# Side-chain changes at a nanobody interface with a putative Se/S carrier protein

The target was a putative Se/S carrier protein-like domain-containing protein from Coriobacteriales.

Target sequence, possibly a single domain of the protein: MAGHKRHLQAVVAFDSTYEALECERVCKERSIPGRLIPTPVAIKADCGLAWAMPPEVRSALEKAAAGNFLPSGIYELEL

Starting nanobody, numbered sequentially along the chain: QVQLVESGGGSVQAGGSLRLSCAASGSGYRFKVMGWYRQAPGKQRELVAAIDTDGNADYADFVKGRFTISRDNAKNTVYLQMNSLKPEDTAVYYCKAIATRESDPDETYDYWGQGTQVTVSS

Predicted complex (target, then binder):
Amino acid sequence: MAGHKRHLQAVVAFDSTYEALECERVCKERSIPGRLIPTPVAIKADCGLAWAMPPEVRSALEKAAAGNFLPSGIYELEL
Amino acid sequence: QVQLVESGGGSVQAGGSLRLSCAASGSGYRFKVMGWYRQAPGKQRELVAAIDTDGNADYADFVKGRFTISRDNAKNTVYLQMNSLKPEDTAVYYCKAIATRESDPDETYDYWGQGTQVTVSS
Repeated sequence: MAGHKRHLQAVVAFDSTYEALECERVCKERSIPGRLIPTPVAIKADCGLAWAMPPEVRSALEKAAAGNFLPSGIYELEL
Repeated sequence: QVQLVESGGGSVQAGGSLRLSCAASGSGYRFKVMGWYRQAPGKQRELVAAIDTDGNADYADFVKGRFTISRDNAKNTVYLQMNSLKPEDTAVYYCKAIATRESDPDETYDYWGQGTQVTVSS
């Protein structure tokens, strides 16, 4: 069985569940890679859900956010 | 396996009320967020309301205080009380759950109900 490899990810935090769910909706609608995860303990955020994505799609995520949802922060973590 | 069972949809005259329910089940799953989306014919599915395990609720702007989301954590059941219904609230309403699995606590899984029709006539 192949071992699990940790990868550098960009992790988007939110101030509310609404913002996290809207991020998921918009990103899926626009085929932006990523997924919801439980907010990593290293990140202080009011919402228990975060969006994890490959770091290279960060600018696409930021363009999608304008007018649609508001990140509270974006972090790079190995997941 | 996870199942979402919706109930409470139907027809009502404008100004009326309906209460939607959605019960989630799945051994070894915890339901972090539950909520309601709706989709009217020819429109995109849109978020209506969501609630976390601590009872923190969020609503779309179009709700304007007319709907209240609540949950019973012991039953993993979410409710949407819809008051002062308008014809523009006519849509299929979908329950959504964001779950974690005990064996895989660093990932989430999306689950959807089959939808329940809400029809508001003038």

All structures were predicted, and every statement about binding rests on a computed assessment of their interfaces rather than on measurement.

## CDR2 and the target helix

The first candidate, D52T, made for a much worse predicted binder. Asp52, in the binder's CDR2, had only grazed target Thr17. With threonine there, the nanobody was modelled in a different pose, and residue 52 lay marginally against target Val57. So faint an original contact did not explain the loss, and the starting design remained the parent sequence.

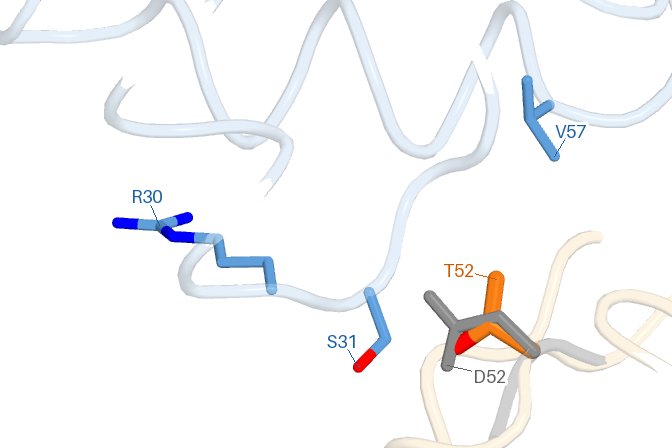
D52T near target Arg30, Ser31 and Val57, with the old binder laid onto the new pose, the old side chain gray, the new one orange and target residues blue. These views use one predicted model apiece and draw its polar contacts as dashes; the description keeps to bonds found in a majority of the models.

For D58S, also in CDR2, the prediction was sharply reduced binding. Asp58 had rested against Tyr18 of the target helix, whereas the serine variant yielded no reliable pose. Serine is shorter and uncharged, so either the reach or the carboxylate of aspartate may have mattered.

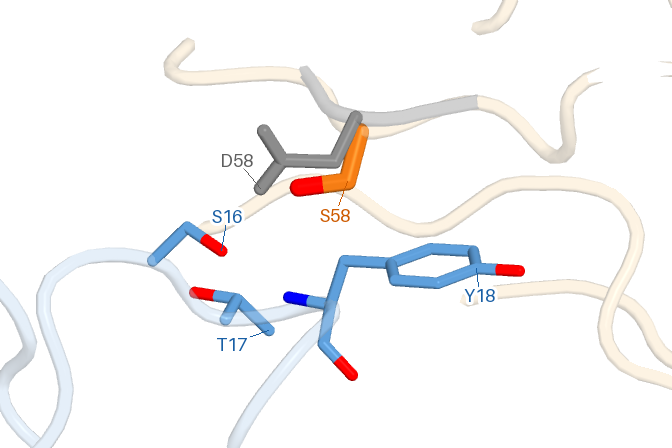
D58S laid onto the earlier design's pose, beside target Ser16, Thr17 and Tyr18.

## CDR3 along the target strand

With T108S installed, the nanobody was expected to be an inferior binder. Thr108 in CDR3 had donated or accepted a hydrogen bond at the backbone of target Leu36 while packing against Leu36, Ile37 and Pro38. Serine kept the bond but lost the packing, and binder Lys32 lost its contact with target Leu49. Threonine's methyl group therefore appeared useful against this nonpolar stretch.

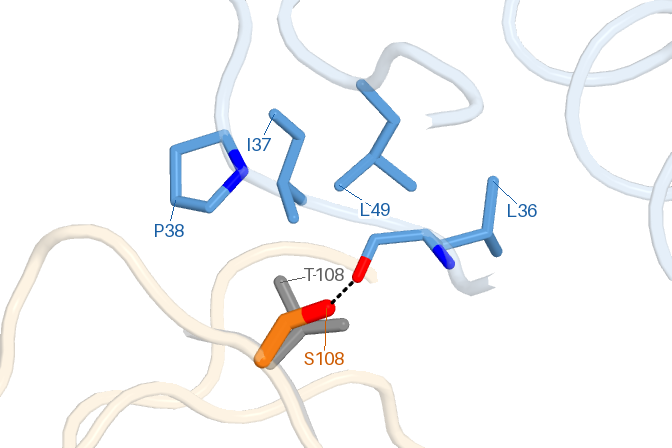
T108S with target Leu36, Ile37, Pro38 and Leu49.

The predicted affinity of the E107Y candidate was far lower than that of the parent sequence. Binder Glu107 had formed a salt bridge with target Arg35. Tyrosine lay against the arginine but could not balance its charge, and the contact between binder Lys32 and target Leu49 again disappeared. Aromatic packing seemed a poor substitute for the ion pair.

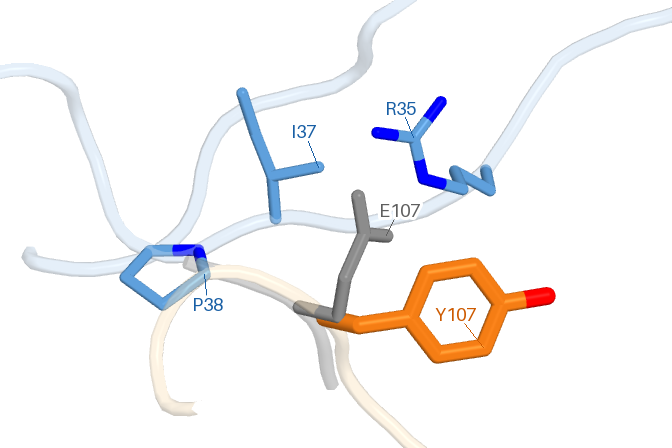
E107Y with target Arg35, Ile37 and Pro38.

## The interface margins and the leucine patch

Incorporating Y59S was predicted to boost affinity, and this candidate became the parent sequence. Residue 59, in CDR2, made only glancing contact with target Tyr18, whether as tyrosine or as serine. Direct contacts thus left the gain unexplained, although removing a bulky ring may have let neighbouring residues settle more favorably.

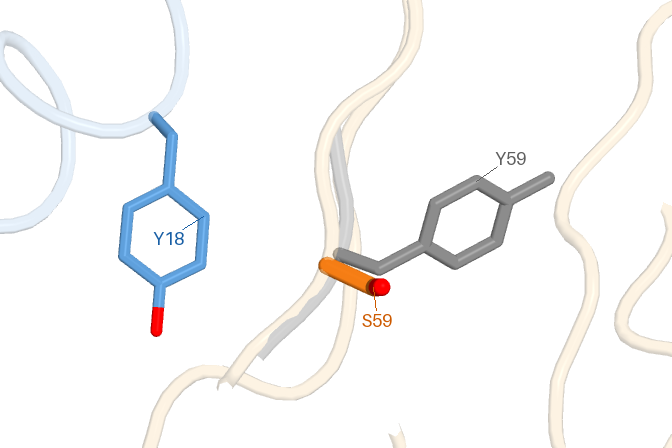
Y59S beside target Tyr18.

The next change, I98L, was flagged for a large fall in computed affinity. Ile98 in CDR3 had packed against a hydrophobic patch formed by target Leu21, Leu36 and Leu49. Leucine retained Leu36 and Leu49 but not Leu21, and binder Lys32 parted from Leu49. Because the two side chains are isomers, the result pointed to shape, as leucine branches one carbon farther from the backbone.

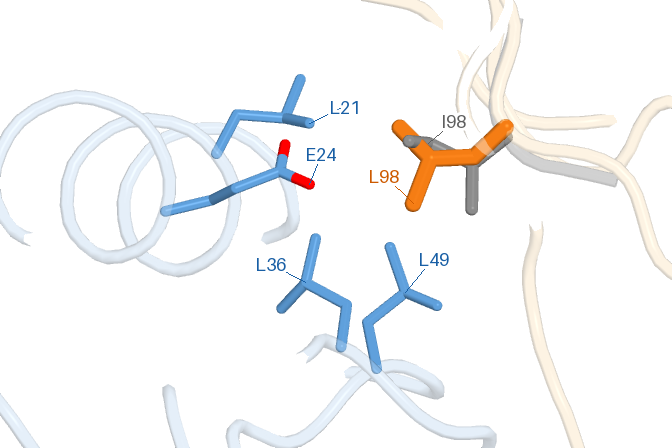
I98L with target Leu21, Glu24, Leu36 and Leu49.

Against the target, D106M gave a worse predicted binder. Both aspartate and methionine at this CDR3 position merely brushed target Ile37 and Pro38. The longer, nonpolar side chain gained no real packing, and the contacts offered no clear reason for the decline.

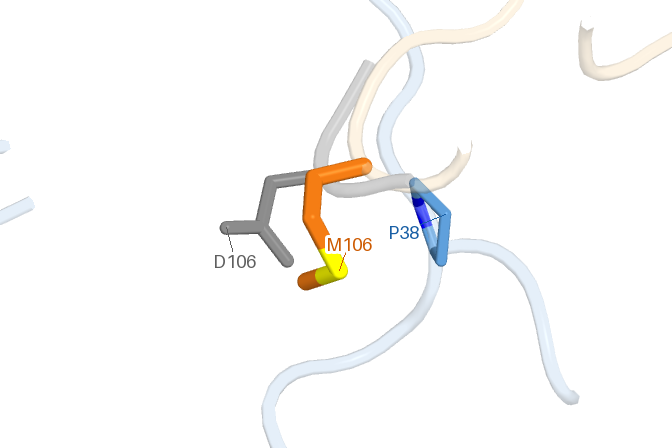
D106M near target Pro38.

When I98V was examined, the prediction was enhanced binding, and the change joined Ser59 in the parent sequence. Like leucine, valine packed against target Leu36 and Leu49 and gave up Leu21, so losing Leu21 could not by itself account for the I98L result. Valine, however, shares isoleucine's branching at the β-carbon, and binder Lys32 stayed against Leu49. A compact β-branched residue plausibly fitted the patch with less crowding.

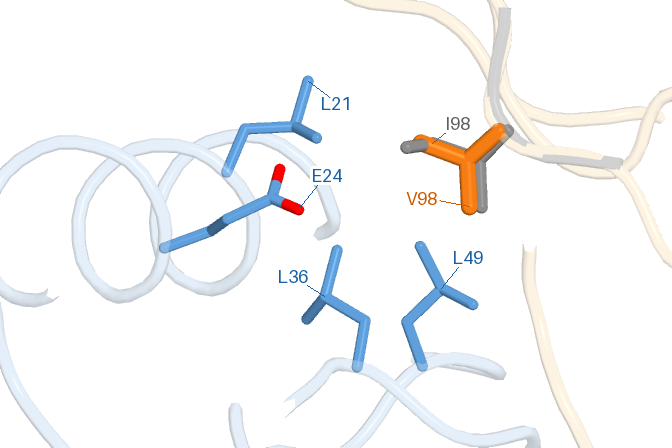
I98V with target Leu21, Glu24, Leu36 and Leu49.

With the reversion S59Y installed alongside Val98, the candidate was modelled as an inferior binder, so serine was kept. Tyrosine again scarcely reached target Tyr18, but binder Val33 lost its packing against target Leu21. This supported the inference that position 59 acted indirectly.

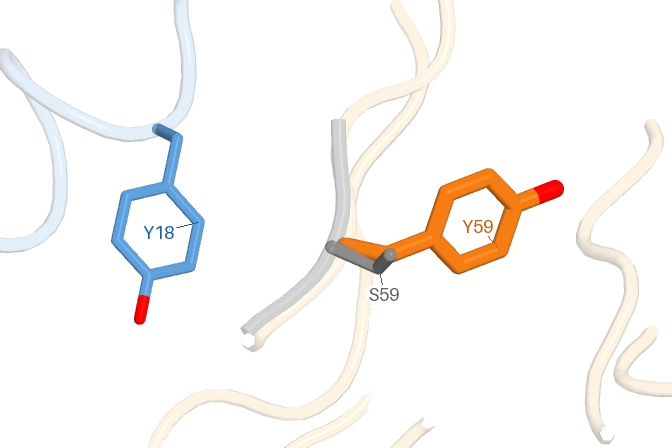
S59Y beside target Tyr18.

## The strand contact and CDR1

Compared with the parent sequence, T108P had a far lower predicted affinity. Proline preserved the packing against target Leu36, Ile37 and Pro38 but lost the hydrogen bond to the Leu36 backbone, and binder Lys32 no longer met target Leu49. Proline has neither a hydroxyl nor an amide hydrogen, and it also constrains the loop. Together with T108S, this suggested that the site needed both hydrogen bonding and packing, which threonine supplied.

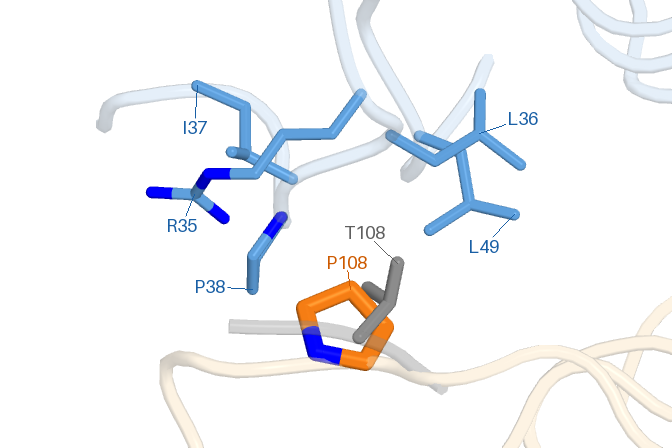
T108P with target Arg35, Leu36, Ile37, Pro38 and Leu49.

Introducing V33Q was predicted to reduce affinity severely. Val33, in the binder's CDR1, had nestled against target Thr17, Leu21 and Leu49, and with glutamine no credible complex was obtained. A longer side chain ending in a polar amide was probably ill suited to this close, largely nonpolar site.

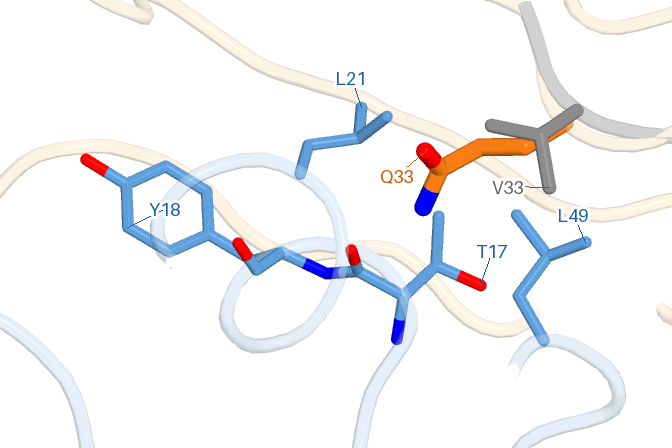
V33Q laid onto the earlier design's pose, with target Thr17, Tyr18, Leu21 and Leu49.

## Around the helix and its neighbouring leucines

For S59V, computed affinity was essentially flat, and Ser59 was retained. Valine, like serine, made little contact with target Tyr18. Since a small polar and a small nonpolar residue performed alike while tyrosine did worse, size seemed to matter more than polarity at this binder position.

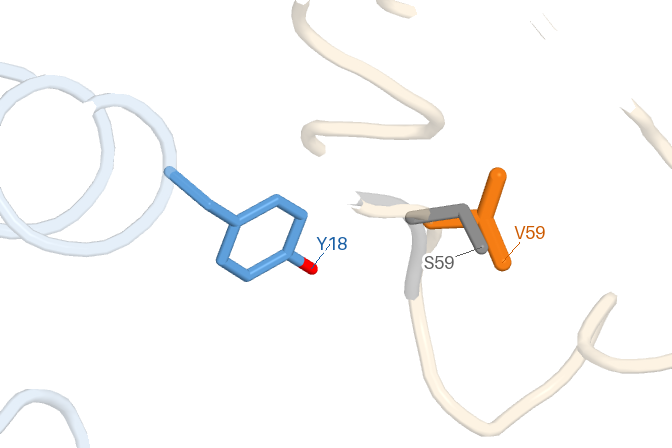
S59V beside target Tyr18.

The V33N change made for a much worse predicted binder. In place of valine's packing against target Thr17, Leu21 and Leu49, the candidate had no dependable pose. Asparagine is nearer to valine in size than glutamine is, so excess length alone was an unlikely explanation for both results. Burying an amide against leucines was probably costly.

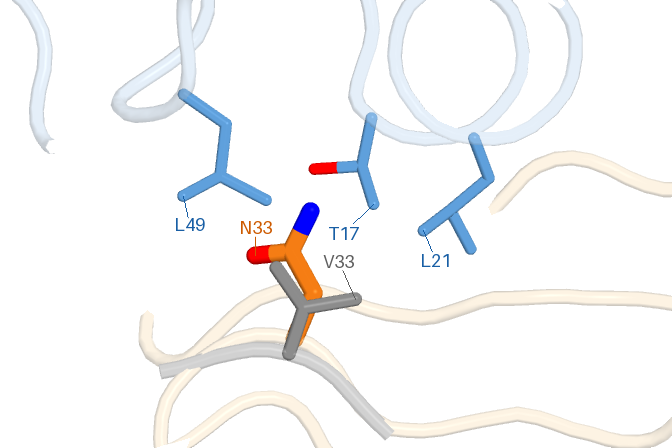
V33N laid onto the earlier design's pose, with target Thr17, Leu21 and Leu49.

For V98G, the calculation indicated greatly reduced binding. Binder Val98 had covered target Leu36 and Leu49, and the glycine variant could not be placed with confidence. Removing the side chain would be expected to leave a hydrophobic gap and loosen CDR3, so the benefit of trimming isoleucine to valine did not extend to glycine.

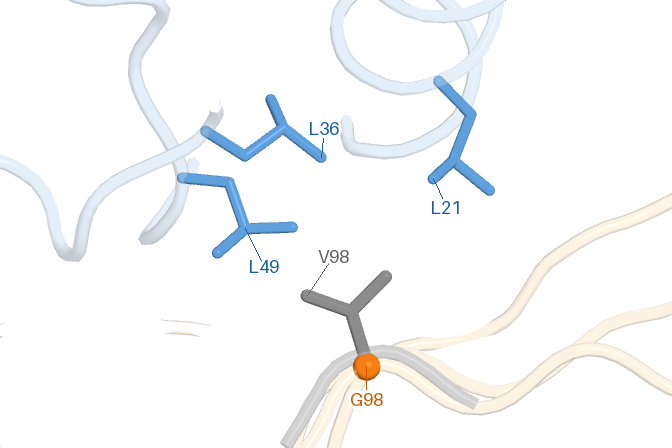
V98G laid onto the earlier design's pose, with target Leu21, Leu36 and Leu49.

With D58E installed, the candidate was predicted to be a roughly equivalent binder, and Asp58 stayed. Glutamate kept the packing against target Tyr18 and added a hydrogen bond to target Ser16, but brought its negative charge close to target Glu19. The new bond and the repulsion may have cancelled. Both acidic residues thus served where serine had not.

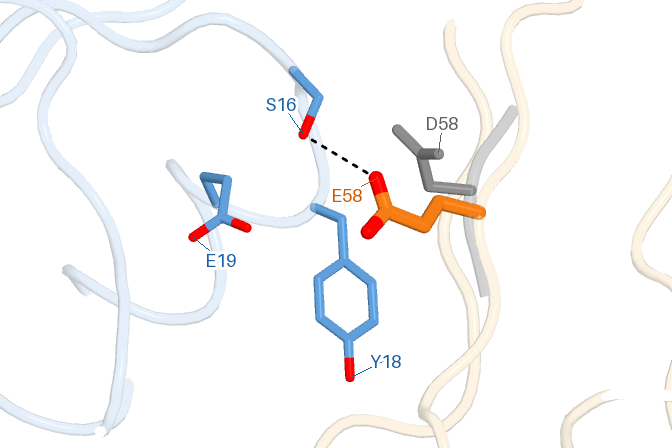
D58E with target Ser16, Tyr18 and Glu19.

The modelled affinity of V33L was far below that of the parent sequence. Leucine contacted target Thr17, Leu21 and Leu49 just as valine had. Elsewhere, binder Asp52 gained packing against Thr17, while binder Lys32 lost Leu49. The larger residue may have nudged the interface out of alignment, which would mean that position 33 required valine's compact shape as well as its hydrophobicity.

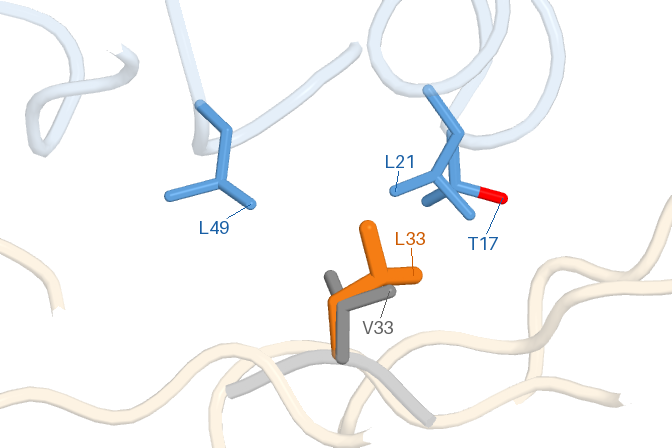
V33L with target Thr17, Leu21 and Leu49.

Incorporating A50P was predicted to lower affinity drastically. Ala50, at the start of the binder's CDR2, had only skimmed target Thr17 and Leu21, yet the proline variant gave no trustworthy pose. Those light contacts did not explain the loss. This position normally lies in a β-strand of the nanobody, which proline may have distorted.

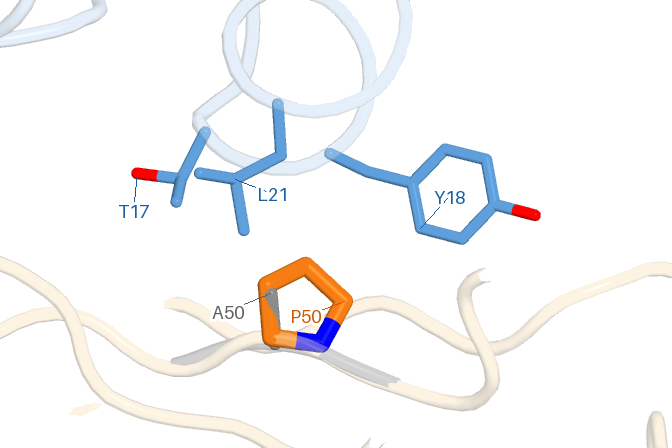
A50P laid onto the earlier design's pose, with target Thr17, Tyr18 and Leu21.

## The resulting interface

The best design carried Y59S and I98V. Its interface was modelled with confidence, and it was predicted to bind better than the starting nanobody.

Final sequence: QVQLVESGGGSVQAGGSLRLSCAASGSGYRFKVMGWYRQAPGKQRELVAAIDTDGNADSADFVKGRFTISRDNAKNTVYLQMNSLKPEDTAVYYCKAVATRESDPDETYDYWGQGTQVTVSS

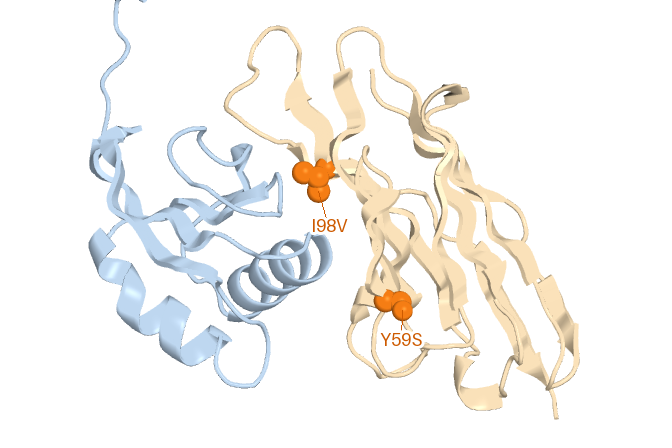
The whole final complex, with the target pale blue, the binder pale orange and the side chains that differ from the start shown as orange spheres.

Overall, the predictions favored compact, β-branched hydrophobic residues against the target's leucine patch, with binder Val33 meeting Thr17, Leu21 and Leu49 and binder Val98 meeting Leu36 and Leu49. Binder Lys32 also lay against Leu49, and loss of that contact accompanied several poorer candidates. Along the target strand, the models preferred threonine at binder position 108, for its backbone hydrogen bond and packing, and glutamate at 107, opposite Arg35. Near target Tyr18, they accepted either acidic residue at 58 and preferred a small residue at 59.

Other binder contacts were present in both the starting and final models but were not tested. Leu47 and Ala60 packed against the target helix, Gln44 hydrogen-bonded to target Glu29, and Lys96 and Asp110 formed salt bridges with target Glu24 and Lys28, respectively, although Asp110 also lay near the like-charged Glu24.

The predictions argued against leucine at binder position 33 or 98, amides at 33, glycine at 98, serine at 58 or 108, tyrosine at 59 or 107, and proline at 50 or 108. They also favored leaving Ala50, Asp52 and Asp106 in place, since the one change tried at each lowered computed affinity even though these residues hardly met the target.